Researcher: The target is a helix-turn-helix transcriptional regulator from Streptomyces.

Target sequence: MEPQRNQDPARVRRKRIEAGLTQIALAAQAGLSTAHMSCIERGERGASPKVLDRLATALDCEIADLMPPLAVPVSGSAA

Starting antibody Fv, each chain numbered sequentially: VH: QITLKESGPTLVKPTQTLTLTCTVSGFSLASNDVHWIRQPPGKALEWLGVIDDDGDKRYNAAFMSRLTITKDNSKNQVVLTMNNMDPVDTATYYCARDKGDSNTFEYWGQGTLVTVSS VL: DIQMTQSPSSLSASVGDRVTITCKASQDIYIFLAWYQQKPGKAPKLLIYDASTRHTGVPDRFSGSGYGTDFTFTISSLQPEDIATYFCQQVLYYPLTFGQGTKLEIK

Predicted complex (target, then binder):
Amino acid sequence: MEPQRNQDPARVRRKRIEAGLTQIALAAQAGLSTAHMSCIERGERGASPKVLDRLATALDCEIADLMPPLAVPVSGSAA
Amino acid sequence: QITLKESGPTLVKPTQTLTLTCTVSGFSLASNDVHWIRQPPGKALEWLGVIDDDGDKRYNAAFMSRLTITKDNSKNQVVLTMNNMDPVDTATYYCARDKGDSNTFEYWGQGTLVTVSS
Amino acid sequence: DIQMTQSPSSLSASVGDRVTITCKASQDIYIFLAWYQQKPGKAPKLLIYDASTRHTGVPDRFSGSGYGTDFTFTISSLQPEDIATYFCQQVLYYPLTFGQGTKLEIK
């Protein structure tokens, strides 16, 4: 399996639970197989740009909400 | 062999509607996304929009009010319609096939230069 | 919209030289960057996707690296046929956006 995890699996799971969706329901809404959705939440597969877009749409959130924390510009940002 | 080819008028007058057809071969529009991208002479590429395998569309907001992308899977054709053309719309127009669902373009048409002038 | 800024805008190098081009995104795009080669009068050709993965058939002298906002494209040993303009593209956020290009000439 390609080791390039680009999404944050814990954030994906949290957003799914907050939306009240099972993995099966989210997979259906995002046009994924249940196996694919499970792999994404376990961090075994990286989500492509289109998959990230579909997940964010189904979860009513932003792609950034599903990703590792953004690289913070230096000075003036939160510590 | 996978190919895409843009066809349509090469000269359009201001305010007219541009219609370009992308004819594809070697792959199915029912299972692949096709994008339209343009390149003004000497300038960066500009993404215009996409029509996906299911026929859903997404447009660049800068062009959304005058842009329509449609397709006919049985004819292997994707059609770009852009209303109210202006000289700043002079560019080479490309259709391109997405590499899976990655939004990267592994196959491009040769492009067609569309000139908008009085 | 995400701004993609390439550096330098042009460069001239000799056959055999190592060439480095950089691309900076205005916000985090993680690995979601592609590199293209475009020769005059031709459509772009995909070289690198996912920041560092060579597309099929692309010679080993072409490579990419980076994560987040700062990305590098390298030609390890410049060949005569590498005369072209090179573009980066971010592929994560709509609208998809491209760098302004780097024109590479050979001395």
């Amino acid at each position: 399996m390609e080791p390039q995890r680009n999404q944050d699996p814990a954030r994906v799971r949290r957003k799914r639970i907050e939306a009240g969706l099972t993995q099966i329901a989210l997979a259906a809404q995002a046009g994924l197989s249940t196996a694919h959705m499970s792999c994404i939440e376990r961090g075994e597969r990286g989500a492509s740009p289109k998959v990230l877009d579909r997940l964010a749409t189904a979860l009513d959130c932003e792609i950034a909400d599903l990703m590792p924390p953004l690289a913070v510009p230096v000075s003036g940002s939160a510590a | 062999q996978i190919t895409l080819k843009e066809s349509g008028p090469t000269l359009v007058k201001p305010t007219q509607t541009l219609t370009l057809t992308c004819t594809v071969s070697g792959f199915s529009l029912a299972s692949n996304d096709v994008h339209w991208i343009r390149q003004p002479p000497g300038k960066a590429l500009e993404w215009l929009g996409v029509i996906d395998d299911d026929g859903d569309k997404r447009y660049n907001a800068a062009f959304m009010s005058r842009l329509t992308i449609t397709k006919d899977n049985s004819k292997n054709q994707v059609v770009l319609t852009m209303n109210n053309m202006d000289p700043v719309d002079t560019a080479t127009y490309y259709c391109a096939r997405d590499k899976g669902d990655s939004n990267t373009f592994e196959y491009w048409g040769q492009g067609t230069l569309v000139t908008v002038s009085s | 919209d995400i701004q993609m800024t390439q550096s330098p805008s042009s460069l001239s190098a000799s056959v055999g030289d190592r060439v480095t081009i950089t691309c900076k995104a205005s916000q985090d795009i993680y690995i979601f960057l592609a590199w293209y080669q475009q020769k005059p009068g031709k459509a772009p050709k995909l070289l690198i996707y996912d920041a560092s993965t060579r597309h099929t058939g692309v010679p080993d002298r072409f490579s990419g690296s980076g994560y987040g906002t700062d990305f590098t494209f390298t030609i390890s040993s410049l060949q005569p046929e590498d005369i072209a303009t090179y573009f980066c593209q971010q592929v994560l956020y709509y609208p998809l956006t491209f760098g302004q290009g780097t024109k590479l000439e050979i001395k």

Modeller: Every binding verdict here is computed from the interface of a predicted structure, and nothing is measured.

Researcher: What do heavy D52Y and light Y30I do in the first round?

Modeller: They are predicted to be tolerated, without gain. Heavy D52 has no steady contact, whereas tyrosine rests against target K50 and R54. Light I30 keeps target M67 but loses P68. The pose shifts: heavy D53 and D54 gain salt bridges, heavy D98 loses one, and some light-chain packing disappears. Gains and losses may cancel. Only improvements carry forward, so the start remains the working design.

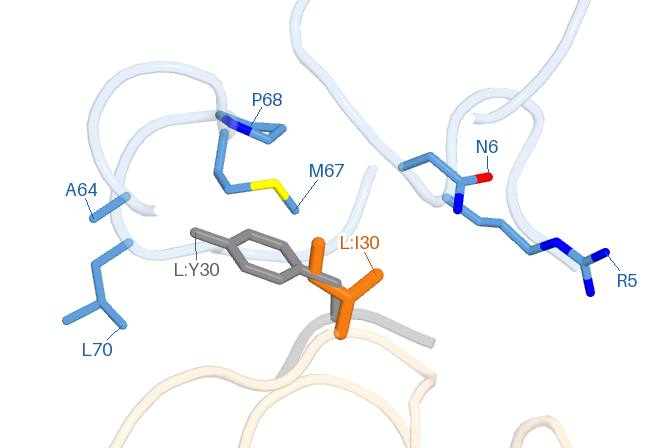
Light Y30I near target M67 and P68, with the old side chain gray, the new orange and target residues blue. Here and below, any dashes link polar atoms that lie close in one sampled model; only those that persist from model to model count as bonds in the text.

Researcher: And heavy R58L with light F32S?

Modeller: That is predicted to impair binding severely. Leucine cannot replace the salt bridge to target D53, and serine lacks the ring that lies against target N6, P49 and L52. No reliable pose emerges, so these explanations are inferences.

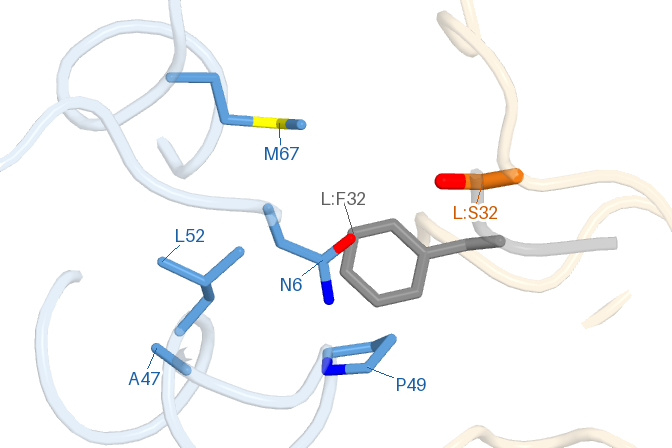
Light F32S beside target N6, P49 and L52.

Researcher: What about light Y30I with light V91L?

Modeller: The pair is predicted to be damaging. Isoleucine may cover target M67 and P68 less well, and leucine may crowd a spot where valine only grazes target P49, but their placement is uncertain.

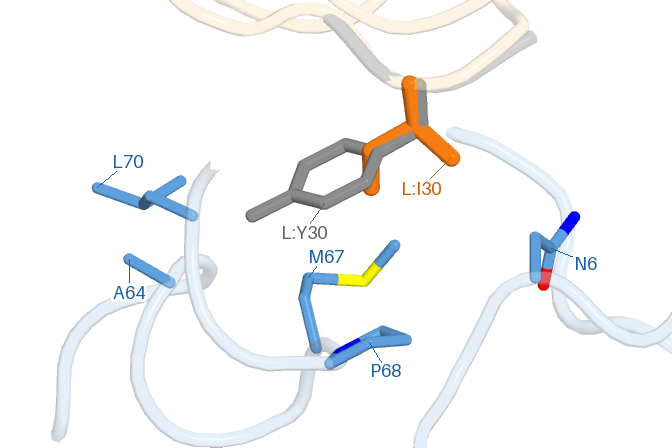
Light Y30I, overlaid on the earlier pose, near target M67 and P68.

Researcher: Heavy R58I and heavy D98K?

Modeller: Predicted binding is greatly impaired. The original residues form salt bridges with target D53 and K50, respectively. The new pose is unresolved, but isoleucine has no charge and lysine could repel K50.

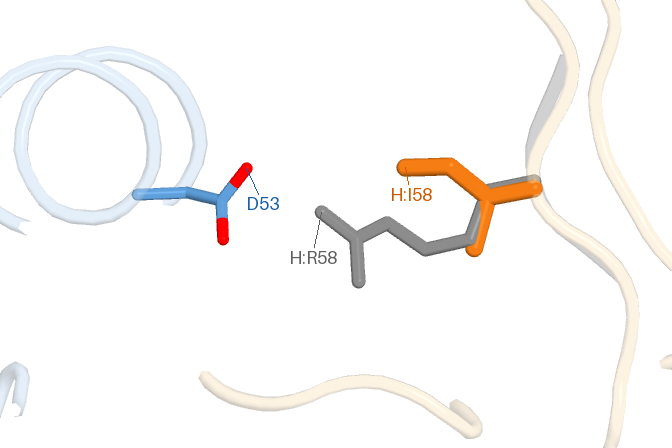
Heavy R58I, overlaid on the earlier pose, beside target D53.

Researcher: How does heavy D101P fare with light Y94T?

Modeller: They are predicted to be very damaging. Heavy D101 shares a backbone hydrogen bond with target K50, which proline's rigid ring could disrupt. Threonine also removes the ring lying against target D53. No dependable pose confirms either explanation.

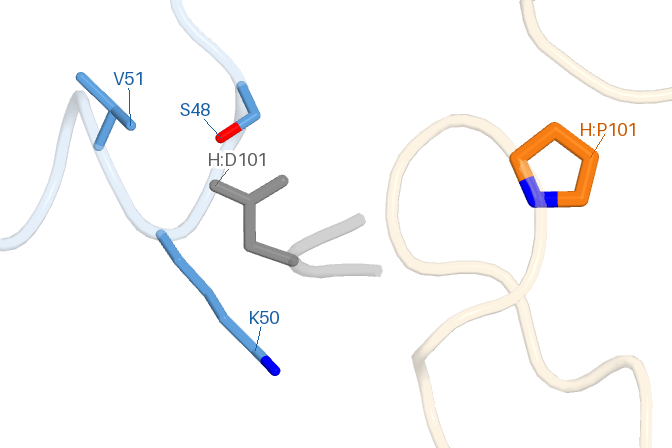
Heavy D101P, overlaid on the earlier pose, near target S48, K50 and V51.

Researcher: And light Y93R with light Y94F?

Modeller: These are predicted to impair binding. The tyrosines contact target I63 and D53, respectively. Arginine may suit hydrophobic I63 poorly, and phenylalanine offers D53 no polar group, though the new contacts are unclear.

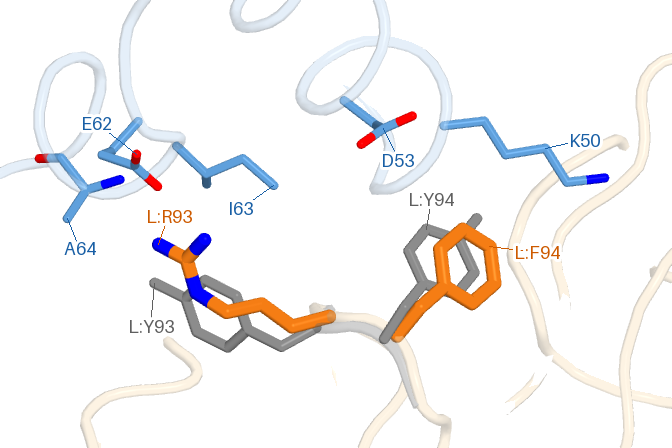
Light Y93R and Y94F, overlaid on the earlier pose, near target D53 and I63.

Researcher: What comes of heavy N103D and light I31L?

Modeller: The prediction is that they are damaging. Heavy N103 touches target K50, and light I31 touches target Q4. An acid near lysine looks reasonable and leucine is conservative, so without a trustworthy pose the contacts don't explain the loss.

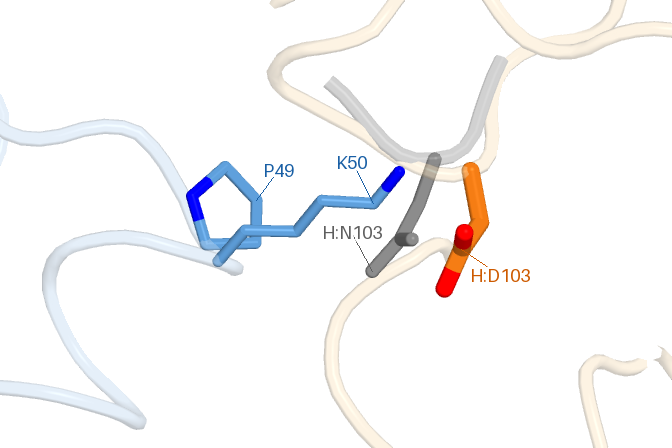
Heavy N103D beside target P49 and K50.

Researcher: Heavy D101Y with heavy S102T?

Modeller: Binding is predicted to be sharply impaired. Heavy D101 sits against target K50, and heavy S102 skims target P49. Extra bulk might displace the loop and its backbone hydrogen bond, but the geometry is uncertain.

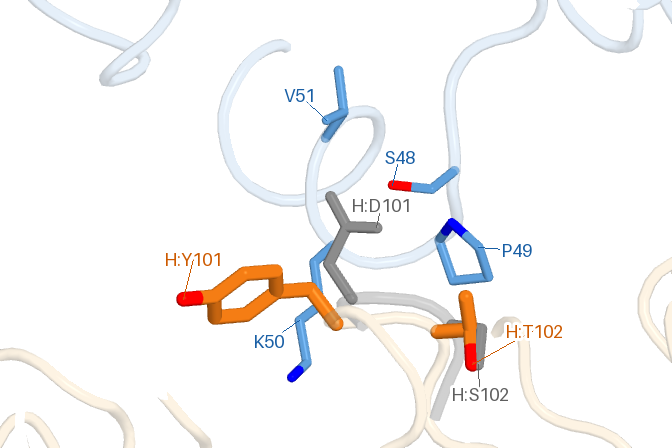
Heavy D101Y and S102T, overlaid on the earlier pose, near target P49 and K50.

Researcher: What about heavy N32E with heavy D52Y?

Modeller: They are predicted to improve binding greatly, and both enter the working design. Tyrosine again meets target K50 and R54, whose long side chains offer a ring surface to rest on. Heavy D53 gains a salt bridge to K50 and heavy D54 one to R54, while heavy D33 packs against K50 and heavy D98 loses its bridge.

Heavy position 32 has no steady contact before or after, though glutamate could attract this basic patch from a distance. Unlike the first round, this one adds that glutamate and keeps light Y30, so tyrosine cannot take sole credit.

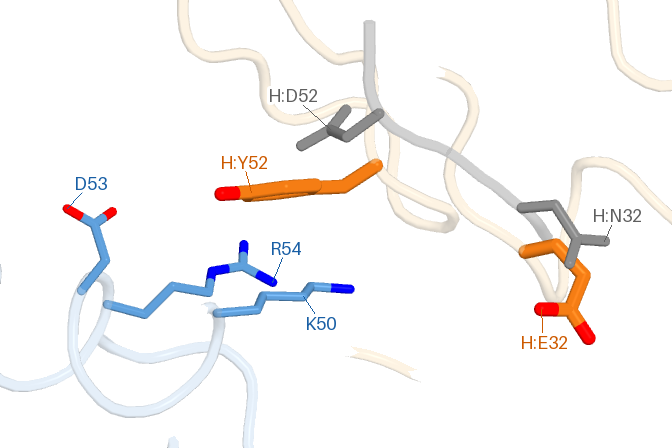
Heavy D52Y and N32E with target K50, D53 and R54.

Researcher: From there, heavy D56Y and heavy D101S?

Modeller: That round is predicted to be damaging. In the working design, heavy D56 pairs with target R54, and heavy D101 with target K50. Tyrosine instead leans on R54 and hydrogen-bonds to target T57, while serine keeps the backbone bond to K50. Losing two salt bridges apparently outweighs the new contacts here and elsewhere.

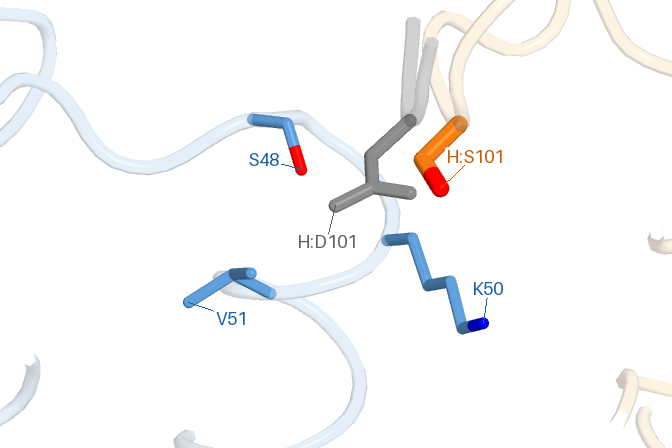
Heavy D101S beside target S48, K50 and V51.

Researcher: And heavy D53G with light Y94R?

Modeller: These are predicted to be advantageous, and both are kept. Arginine turns simple packing against target D53 into a salt bridge, while glycine gives up a bridge to target K50. Heavy R58 also gains a hydrogen bond to target T57, and light Y30 one to the backbone of target P68. The new charge pair plausibly helps, but neither substitution is isolated.

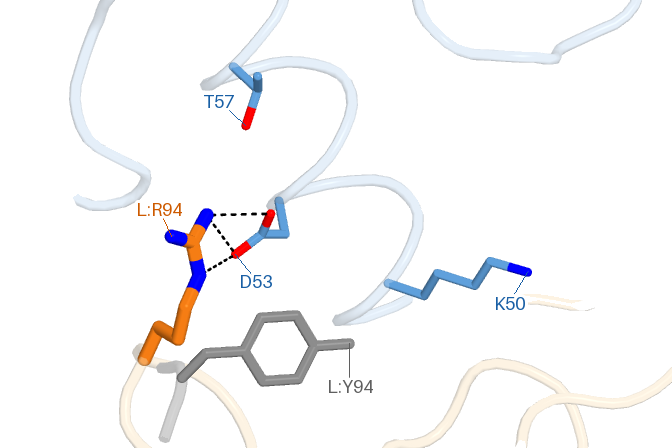
Light Y94R near target K50, D53 and T57.

Researcher: How do heavy Y52E and light D28F fare?

Modeller: They are predicted to impair binding severely. Glutamate forms a salt bridge with target R54, but the ring's packing against target K50 and R54 goes, as does heavy D56's bridge. Light position 28 touches target L70 either way, suggesting that the missing tyrosine matters more.

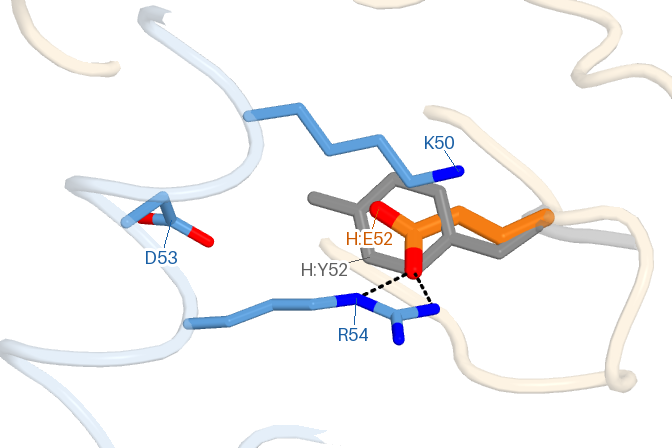
Heavy Y52E beside target K50, D53 and R54.

Researcher: Heavy R58Y with light Y30I?

Modeller: This pairing is predicted to be highly damaging. Tyrosine lacks the charge that pairs with target D53, and isoleucine has no hydroxyl to offer the backbone of target P68. Either could matter, but the pose is unreliable.

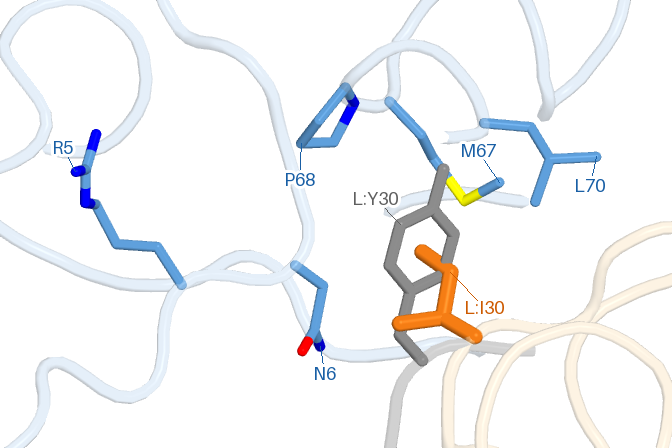
Light Y30I near target M67, P68 and L70.

Researcher: What happens with heavy D54Y and light R94H?

Modeller: Predicted binding is strongly impaired. Tyrosine merely rests against target R54 and histidine hardly reaches target D53, where both predecessors form salt bridges. Heavy Y52 and D56 also lose their hold on R54. New light-chain packing against target P3 and L52 seems insufficient compensation.

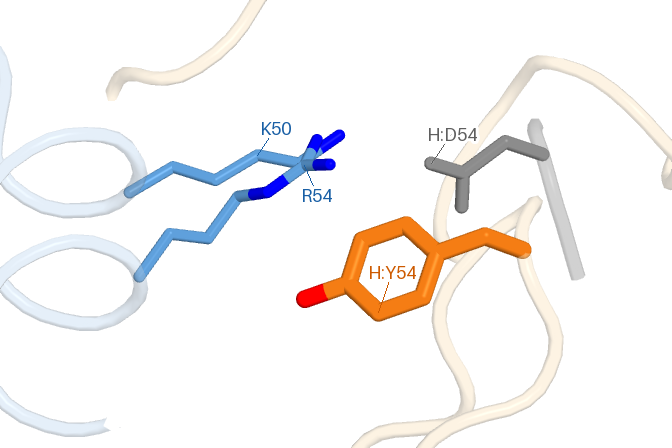
Heavy D54Y beside target K50 and R54.

Researcher: And light Y30M with light F32W?

Modeller: They are predicted to be damaging. Methionine still contacts target M67 and P68 but loses the hydrogen bond to P68's backbone. Tryptophan keeps target P49 but loses N6. Hydrophobic bulk alone appears inadequate here.

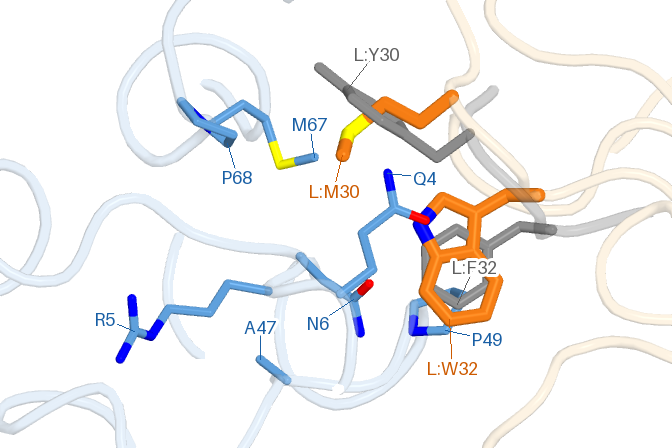
Light Y30M and F32W near target N6, P49, M67 and P68.

Researcher: Heavy R58L and heavy N103V?

Modeller: Together they are predicted to impair binding greatly. Leucine cannot reproduce arginine's polar bonds to target D53 and T57. Heavy N103 now only brushes target P49 and K50, making arginine the likelier loss, though no settled pose shows this.

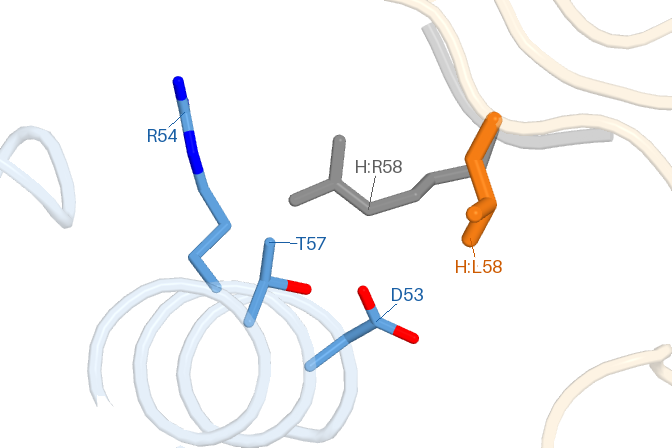
Heavy R58L, overlaid on the earlier pose, near target D53, R54 and T57.

Researcher: What about heavy R58N with light Y30L?

Modeller: That is predicted to be very damaging. Asparagine is polar but short and neutral, probably a poor partner for target D53, while leucine lacks tyrosine's hydroxyl for target P68. The new contacts cannot be placed confidently.

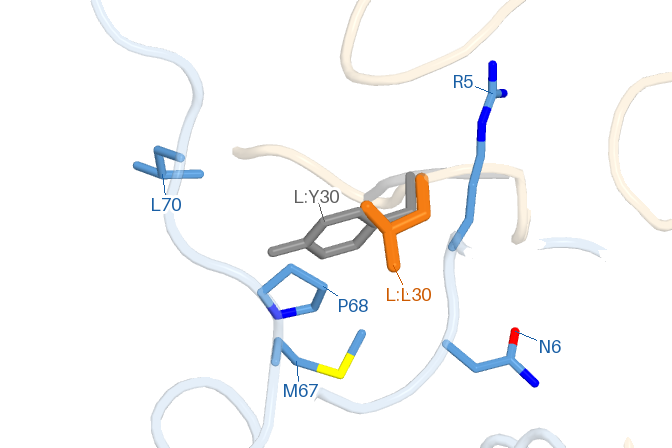
Light Y30L, overlaid on the earlier pose, near target M67 and P68.

Researcher: And heavy Y52E with heavy G53Y?

Modeller: These substitutions are predicted to impair binding severely. Glutamate removes the ring against target K50 and R54. The glycine has no steady contact, but tyrosine there might strain the loop. With the pose unresolved, both explanations are tentative.

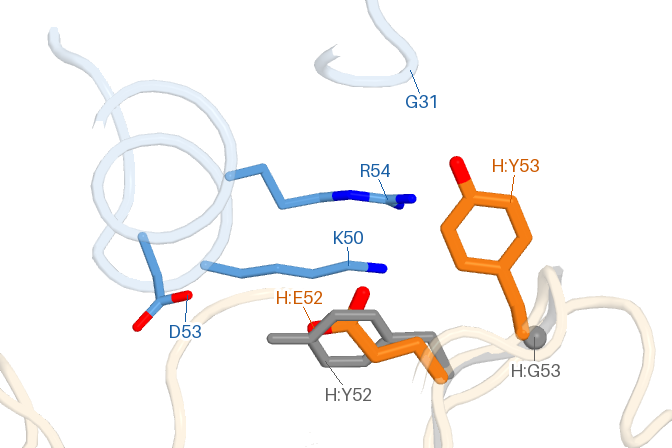
Heavy Y52E and G53Y, overlaid on the earlier pose, near target K50, D53 and R54.

Researcher: Which design is best overall?

Modeller: The one carrying heavy N32E, D52Y and D53G with light Y94R. It is predicted to improve binding greatly over the start, with moderate confidence in its modelled interface.

Final sequence: VH: QITLKESGPTLVKPTQTLTLTCTVSGFSLASEDVHWIRQPPGKALEWLGVIYGDGDKRYNAAFMSRLTITKDNSKNQVVLTMNNMDPVDTATYYCARDKGDSNTFEYWGQGTLVTVSS VL: DIQMTQSPSSLSASVGDRVTITCKASQDIYIFLAWYQQKPGKAPKLLIYDASTRHTGVPDRFSGSGYGTDFTFTISSLQPEDIATYFCQQVLYRPLTFGQGTKLEIK

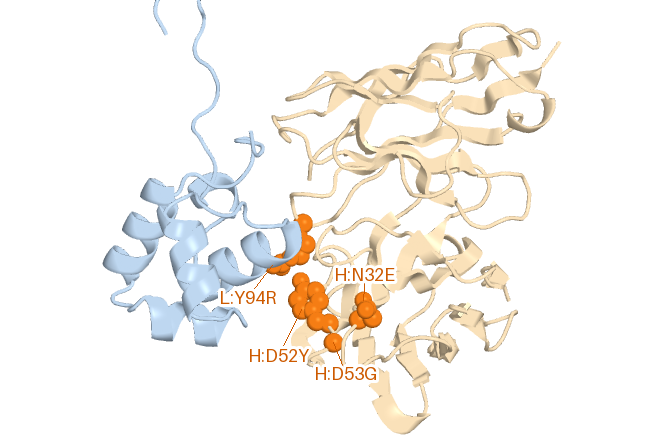
The final complex, with the target pale blue, the binder pale orange and side chains that differ from the start as orange spheres.

Researcher: What does this target want from a binder?

Modeller: The predictions favor an aromatic ring among acids at target K50 and R54: heavy Y52 against both, heavy D33 and D101 paired with K50, and heavy D54 and D56 with R54. For target D53 they favor long, positive side chains, heavy R58 and light R94. On the less polar surface, they favor light Y30 with its hydroxyl at target M67 and P68, light F32 at target N6 and P49, and light L92 and Y93 at target I63.

They argue against replacing heavy R58, trading salt bridges for packing at heavy 54 or 56, putting proline or bulk at heavy 101, and losing the tyrosines at heavy 52 or light 30. Because every round pairs two substitutions, each single-position preference remains an inference.